# Reading a nanobody interface with CdiIo1, mutation by mutation

The target is CdiIo1, from Pseudomonadota: MFDFEDEKPICLELCCLDRSNSPPAVIVKNPVWESISEGIRKVYKFGGFVRLSVNEPQSSLVRELSMDSLPGRFKLAVLTSSPNPKEEYLEWWESGGSHFRGGVRFGDDEFDSRAVCADISIAEAVFKELYETGGLDVGLAQMRSPWNPKL

The starting nanobody, numbered sequentially: QLQLQESGPGLVKPSETLSLTCTVSGGYFFMSSIYWGWIRQPPGKGLEWIGDIRVNGRTRYNPSLENRVTISVDTSKNQFSLKLSSVTAADTAVYYCARGNVSEPGGLLGGVRGQGTLVTVSS

Folding the sequences together gives this model.
Amino acid sequence: MFDFEDEKPICLELCCLDRSNSPPAVIVKNPVWESISEGIRKVYKFGGFVRLSVNEPQSSLVRELSMDSLPGRFKLAVLTSSPNPKEEYLEWWESGGSHFRGGVRFGDDEFDSRAVCADISIAEAVFKELYETGGLDVGLAQMRSPWNPKL
Amino acid sequence: QLQLQESGPGLVKPSETLSLTCTVSGGYFFMSSIYWGWIRQPPGKGLEWIGDIRVNGRTRYNPSLENRVTISVDTSKNQFSLKLSSVTAADTAVYYCARGNVSEPGGLLGGVRGQGTLVTVSS
Repeated sequence: MFDFEDEKPICLELCCLDRSNSPPAVIVKNPVWESISEGIRKVYKFGGFVRLSVNEPQSSLVRELSMDSLPGRFKLAVLTSSPNPKEEYLEWWESGGSHFRGGVRFGDDEFDSRAVCADISIAEAVFKELYETGGLDVGLAQMRSPWNPKL
Repeated sequence: QLQLQESGPGLVKPSETLSLTCTVSGGYFFMSSIYWGWIRQPPGKGLEWIGDIRVNGRTRYNPSLENRVTISVDTSKNQFSLKLSSVTAADTAVYYCARGNVSEPGGLLGGVRGQGTLVTVSS
């Protein structure tokens, strides 16, 4: 048997908790899309988080896609394997050159409202790309590195 | 409100492993933008970043220490830990646990931190 792409399957792991339920979070190895989609819909409604991690291949740039949600609003973020610290964590921002117009509180933190999304279809599209391909290309076009200087 | 508390031995013998735990209370532990980490201040010197971890287990370490440092997280206990192996007198410092947010420019130094605990490396 040759060593082709079809012998290195994409292995994903879903971890999610919506706030209508108690901990611990639900973990599903190699989820079907319907499980991911249900998780997204539930956290969009109730708040909570969805994580979709890439277990295989280990060479994948994208290591984890995250949705952190309040009811009706959320942040999307990507953890990468890039050795560049400025590319290790990327987050979704609304397109265009919009001005600062205040923050949105997630627990003890306040985030720029331009990095907070209300359109669940954006979350679904980015998660579906990762699910289907094991990576992100189109989904990363709307992501940027926050500035986080070291010591 | 959010509080971080360091715990562990204050005296460690040379060549042994320094082990500290940080307990997080009153806060929201599970945000993907949040990372938890350790900084230290040797006597008479400035603050030095040791490393940090996200709740998914991904770590970053100060290159000068990376061969000796391990940071881990236990989400069931809202705790994260530091292990620093093969310590010498140069590792004597006040150690702080801290919380950072990748969306803010200050890193761990600009985030909420504990009161600190002195760890002395001495025979």

Every structure and outcome here is a computed prediction, with no binding measurements behind it.

## Step 1: Tyr28His + Tyr35Phe

Q: What happens when two CDR1 tyrosines become other aromatics?

A: Computed binding holds about level, so the start remains the parent sequence. Tyr28 hydrogen-bonds to target Arg19 and rests against Arg19 and Gly107, while His28 finds no lasting partner. Position 35 has none before or after. Tyr28's contacts therefore seem to add little net benefit.

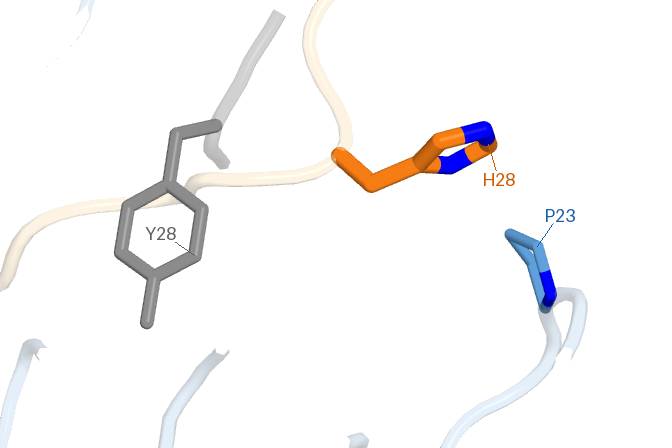
Tyr28His near target Pro23, with the old binder overlaid on the new pose: old side chain gray, new orange, target residues blue. These views use one predicted model apiece and draw its polar contacts as dashes; the text counts only contacts that most of the models share.

## Step 2: Arg99Gly + Ser103Asn

Q: How does CDR3 respond to losing a charge and gaining an amide?

A: The variant ranks far lower and is dropped. In the parent sequence, Arg99 forms a salt bridge with target Asp109, and Ser103 lies against target Phe111. With both changed, the nanobody cannot be placed reliably. The lost charge pair is a plausible cause, but this step cannot separate the mutations.

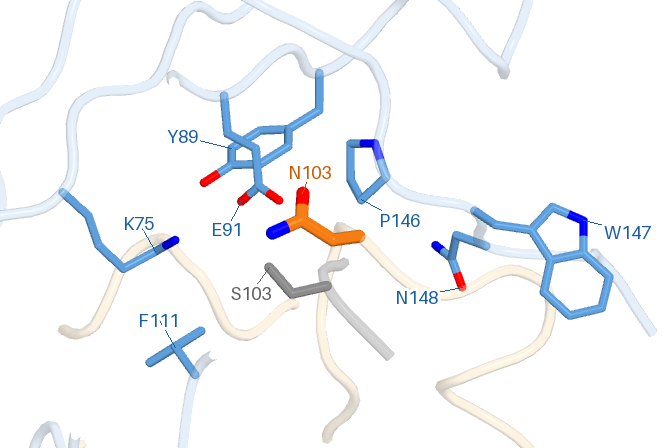
Ser103Asn, overlaid on the parent's pose, with target Tyr89, Glu91, Phe111 and Trp147.

## Step 3: Pro105Phe

Q: What does an aromatic ring do in place of this CDR3 proline?

A: The ranking hardly moves, and proline stays. Pro105 only grazes target Trp147, and the larger phenylalanine makes no consistent contact. Elsewhere, Ser32 gains a hydrogen bond to target Ser66 while Tyr28 leaves target Gly107.

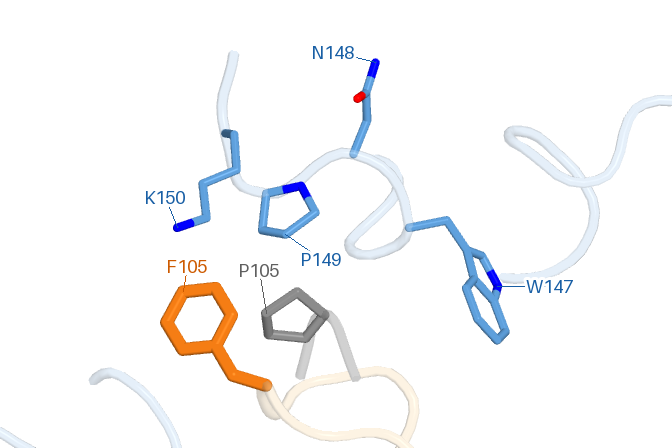
Pro105Phe beside target Trp147, Asn148, Pro149 and Lys150.

## Step 4: Arg99Tyr

Q: What if CDR3's arginine becomes a tyrosine?

A: Computed binding goes down sharply, so Arg99 stays. Tyrosine is bulky but neutral and cannot form the salt bridge to target Asp109. No dependable binding mode emerges, suggesting that size is no substitute for charge.

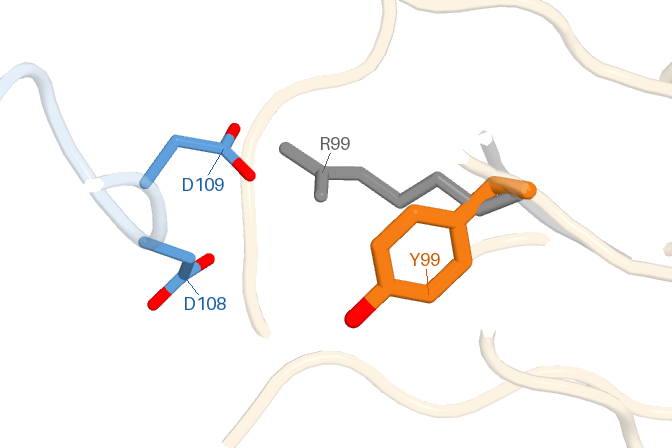
Arg99Tyr, overlaid on the parent's pose, near target Asp108 and Asp109.

## Step 5: Tyr35Leu

Q: How does an aliphatic side chain fare at CDR1 position 35?

A: It ranks about the same and is not kept. Like tyrosine and phenylalanine, leucine has no stable hold on the target here. Ser32 picks up a hydrogen bond to target Ser66 and Arg54 meets target Tyr89, without evident benefit.

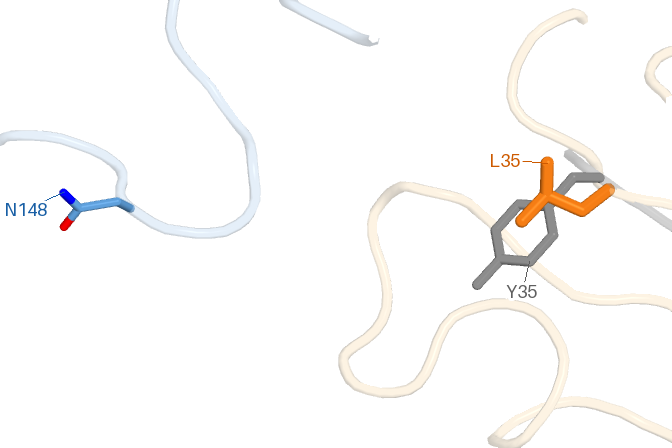
Tyr35Leu with target Asn148.

## Step 6: Arg99Gly

Q: What does glycine at CDR3 position 99 do alone?

A: The design ranks far lower and is set aside. Nothing remains to form the salt bridge with target Asp109, and the modelled complex becomes uncertain. This mutation is enough to account for step 2, leaving the effect of Ser103Asn unknown.

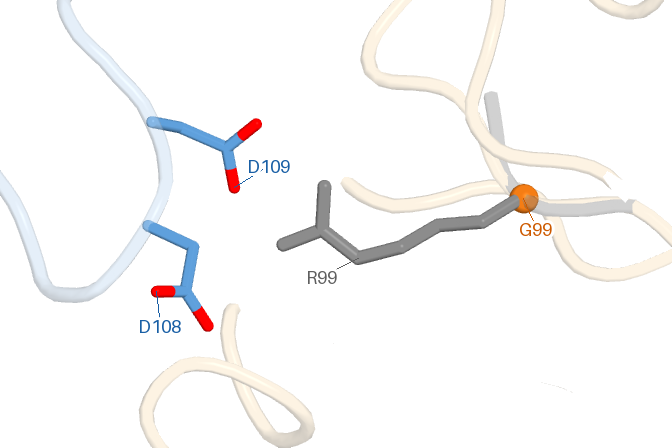
Arg99Gly, overlaid on the parent's pose, near target Asp108 and Asp109.

## Step 7: Ser32Ile + Ser33Asp

Q: What follows when neighboring CDR1 serines turn hydrophobic and acidic?

A: Computed binding goes down steeply, and both serines stay. Ser32 hydrogen-bonds to target Asp68 through backbone and side chain, and Ser33 touches target Tyr89. The variant has no trustworthy placement. Isoleucine removes a hydroxyl and aspartate adds negative charge near an acidic surface, so either could be responsible.

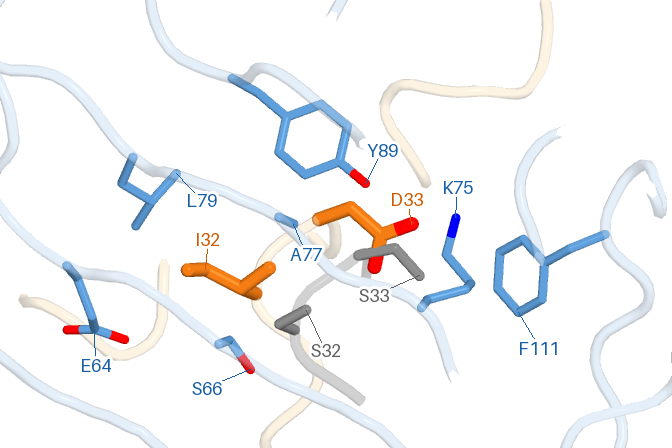
Ser32Ile + Ser33Asp among target Glu64, Ser66, Ala77, Leu79 and Tyr89.

## Step 8: Val102Gln + Gly107Asn

Q: What do two new amides do in CDR3?

A: This pair ranks far lower and is discarded. Val102 normally leans on target Tyr89, while the nanobody's Gly107 has no regular contact. The variant's position is unresolved. Glutamine may spoil a hydrophobic fit, or asparagine may restrict the loop's shape.

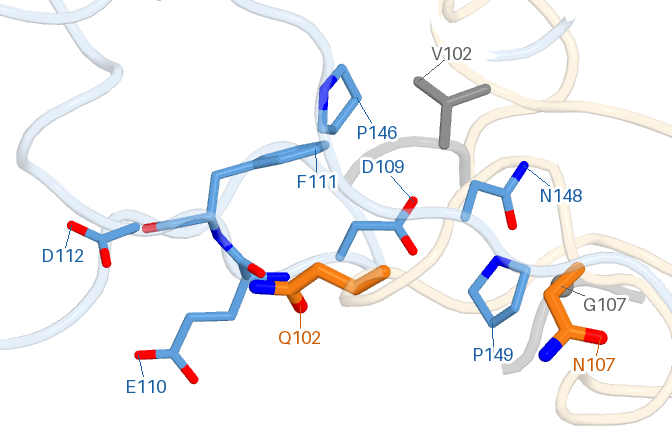
Val102Gln + Gly107Asn, overlaid on the parent's pose, with target Asp109, Phe111 and Pro146.

## Step 9: Phe30Trp

Q: How does a larger aromatic fare at CDR1 position 30?

A: Computed binding goes up, and Trp30 enters the parent sequence. Phenylalanine lies against target Phe49 and makes a backbone hydrogen bond to target Arg51. Tryptophan preserves both and also reaches target Gly48 and Asp68. Its broader ring probably covers this patch more fully.

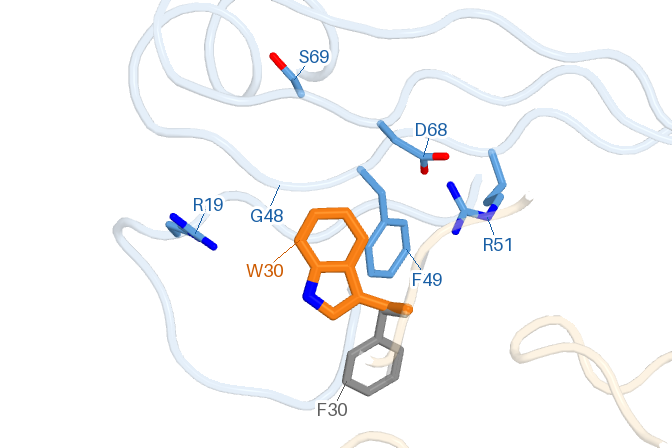
Phe30Trp with target Gly48, Phe49, Arg51 and Asp68.

## Step 10: Ser32Gly

Q: What if CDR1 position 32 has no side chain?

A: The variant ranks far lower, so serine is retained. In the current parent sequence, Ser32 hydrogen-bonds to target Asp68 and Tyr89, with a further backbone bond to Asp68. Glycine yields no convincing complex, probably because it removes the hydroxyl and loosens the backbone.

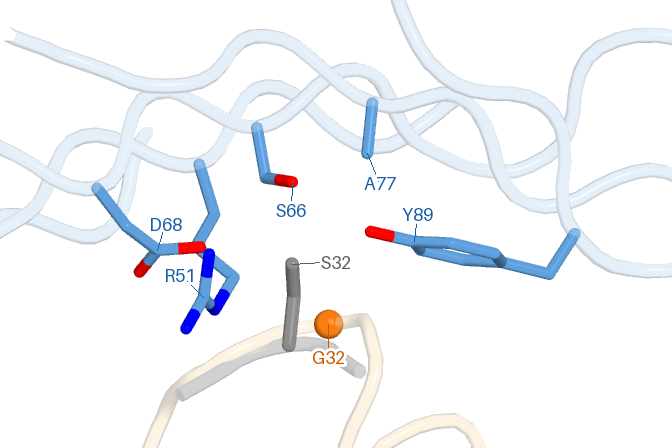
Ser32Gly near target Ser66, Asp68 and Tyr89.

## Step 11: Tyr28Leu

Q: What does leucine do at CDR1 position 28?

A: Computed binding goes up by a wide margin, and Leu28 is carried forward. Tyrosine here hydrogen-bonds to target Arg19 and contacts Arg19, Leu70 and Phe106. Leucine instead settles against target Gly107 and makes a backbone hydrogen bond to target Asp108, as Leu2 loses its own. Asn101 gains a hydrogen bond to target Asp109, while Met31 and Arg54 release target Phe111 and Leu79, respectively. A compact hydrophobe may suit this target loop better than the more polar tyrosine or histidine, though the contacts do not explain the size of the gain.

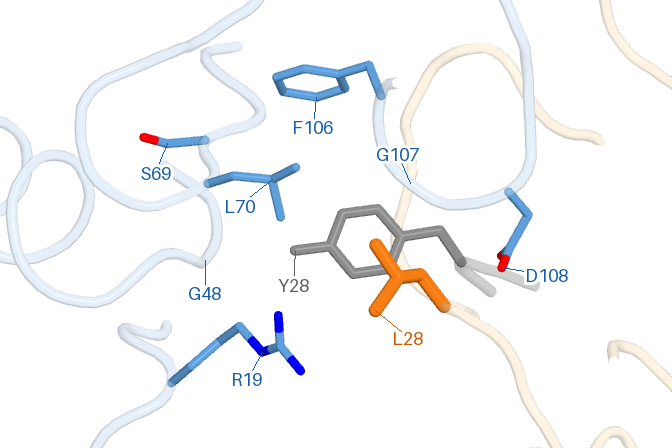
Tyr28Leu with target Arg19, Phe106, Gly107 and Asp108.

## Step 12: Met31Leu

Q: What happens with leucine at CDR1 position 31?

A: It ranks lower, and methionine stays. Leucine keeps methionine's contacts with target Asp68 and Phe106 and adds Asp109 and Phe111, but Leu28 loses its backbone bond to target Asp108. The branched side chain may fit less comfortably than flexible methionine despite touching more.

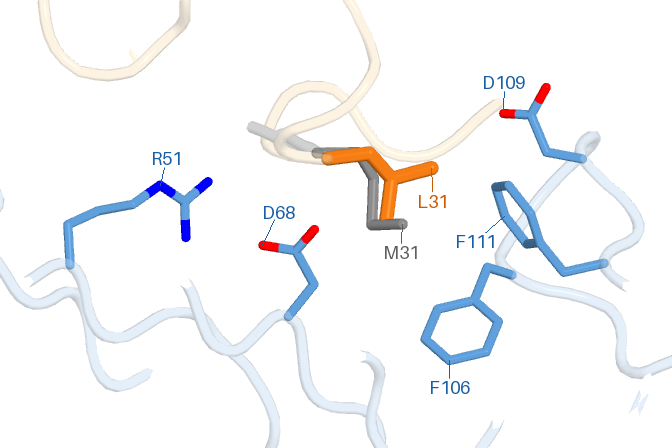
Met31Leu among target Asp68, Phe106, Asp109 and Phe111.

## Step 13: Ser103Tyr

Q: What comes of enlarging this CDR3 serine to tyrosine?

A: Computed binding is essentially unchanged, as is the parent sequence. Serine only brushes the target, whereas tyrosine hydrogen-bonds to target Glu91 and sits against Glu91, Phe111 and Pro146. Leu28, Met31 and Arg54 also gain packing. However, the hydrogen bonds from Leu28 to target Asp108 and Asn101 to target Asp109 disappear, perhaps cancelling the benefit.

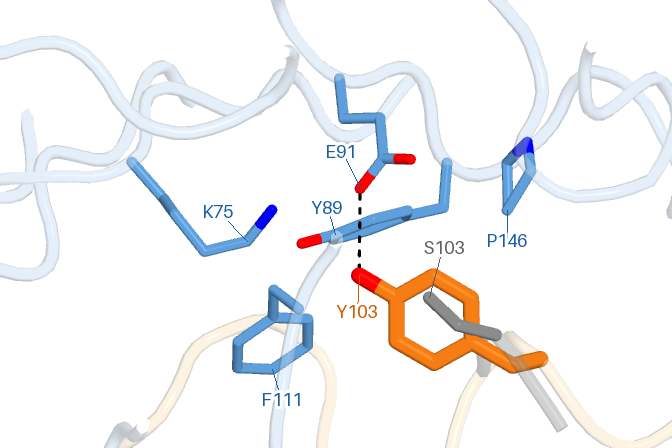
Ser103Tyr with target Glu91, Phe111 and Pro146.

## Step 14: Arg58Ile + Arg99Asn

Q: What if arginines in CDR2 and CDR3 both become neutral?

A: The result ranks far lower and is not kept. Arg58 rests on target Leu79 and Arg99 pairs with target Asp109; without them, no reliable arrangement is found. Earlier neutral replacements point to position 99, although Arg58Ile may contribute.

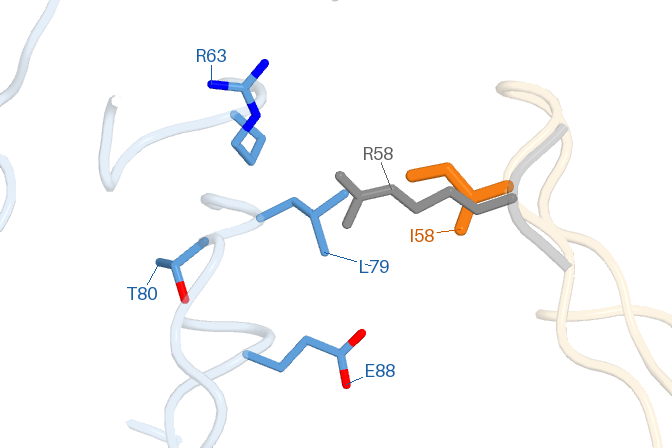
Arg58Ile near target Arg63, Leu79, Thr80 and Glu88.

## Step 15: Arg99Lys + Ser103Tyr

Q: How do lysine and tyrosine fare together in CDR3?

A: Computed binding goes up, and both join the parent sequence. Lys99 preserves the salt bridge to target Asp109, and Tyr103 again engages target Glu91, Phe111 and Pro146. Leu2, Leu28 and Met31 gain packing, while the same hydrogen bonds vanish as in step 13. Since Ser103Tyr alone makes little difference, lysine appears to tip the balance, at least alongside Tyr103.

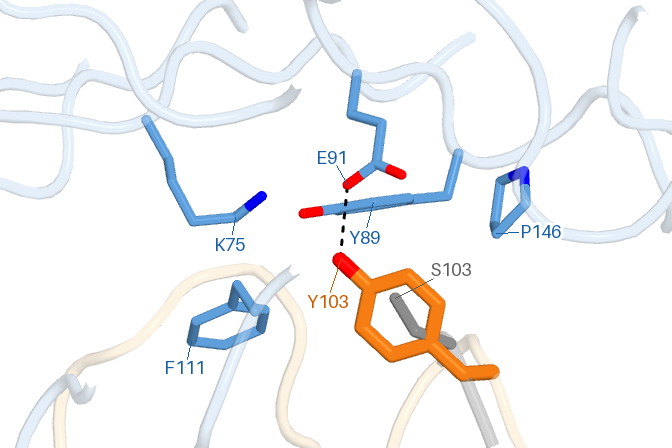
Ser103Tyr in the double mutant, with target Glu91, Phe111 and Pro146.

## Step 16: Glu104Gly

Q: What does trading CDR3's glutamate for glycine do?

A: Computed binding goes down a long way, so Glu104 stays. Glutamate has no persistent target contact, and glycine merely skims target Trp147. Farther off, Leu2 and Leu28 lose target Asp108 and Phe106, Arg54 shifts from target Leu79 to Tyr89, and Ser32 bonds to target Ser66. Local contacts do not explain the drop; glycine may make the loop too flexible.

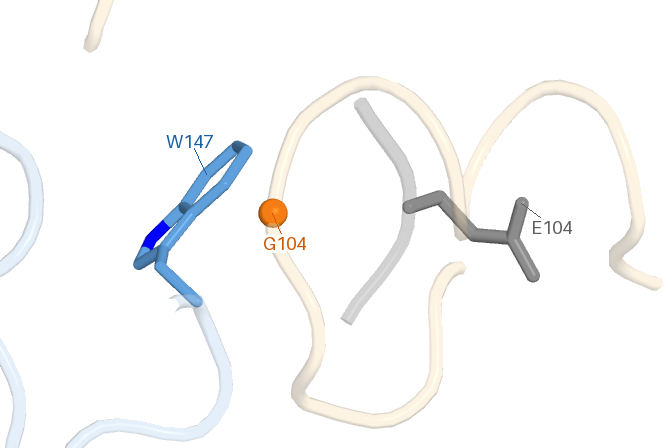
Glu104Gly beside target Trp147.

## What CdiIo1 wants from a binder

The best design, Tyr28Leu + Phe30Trp + Arg99Lys + Ser103Tyr, ranks far higher than the start and has a confidently predicted interface: QLQLQESGPGLVKPSETLSLTCTVSGGLFWMSSIYWGWIRQPPGKGLEWIGDIRVNGRTRYNPSLENRVTISVDTSKNQFSLKLSSVTAADTAVYYCAKGNVYEPGGLLGGVRGQGTLVTVSS

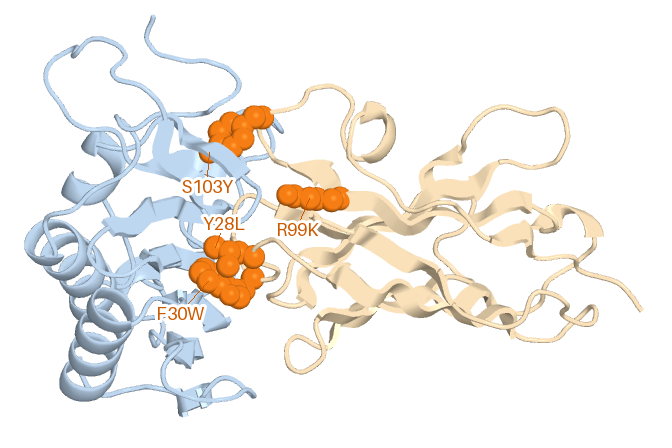
The final complex, with target pale blue, binder pale orange and side chains that differ from the start as orange spheres.

The predictions favor a positive charge at binder position 99, facing target Asp109, and a small hydroxyl at 32, facing target Asp68. They also favor a hydrophobic CDR1: compact leucine at 28 against target Phe106 and Gly107, broad tryptophan at 30 over target Gly48 and Phe49, and flexible methionine at 31.

In CDR3, Val102 and Tyr103 cover target Tyr89, Glu91, Phe111 and Pro146, though tyrosine ranks higher only together with Lys99. In CDR2, Arg54, Asn56 and Arg58 meet target Leu79, Glu64 and Glu88, respectively, but their individual worth is untested. Binder positions 35 and 105 tolerate the replacements tried.

The predictions argue against a neutral residue at 99, glycine at 32 or 104, leucine at 31, and the pairs Ser32Ile + Ser33Asp and Val102Gln + Gly107Asn.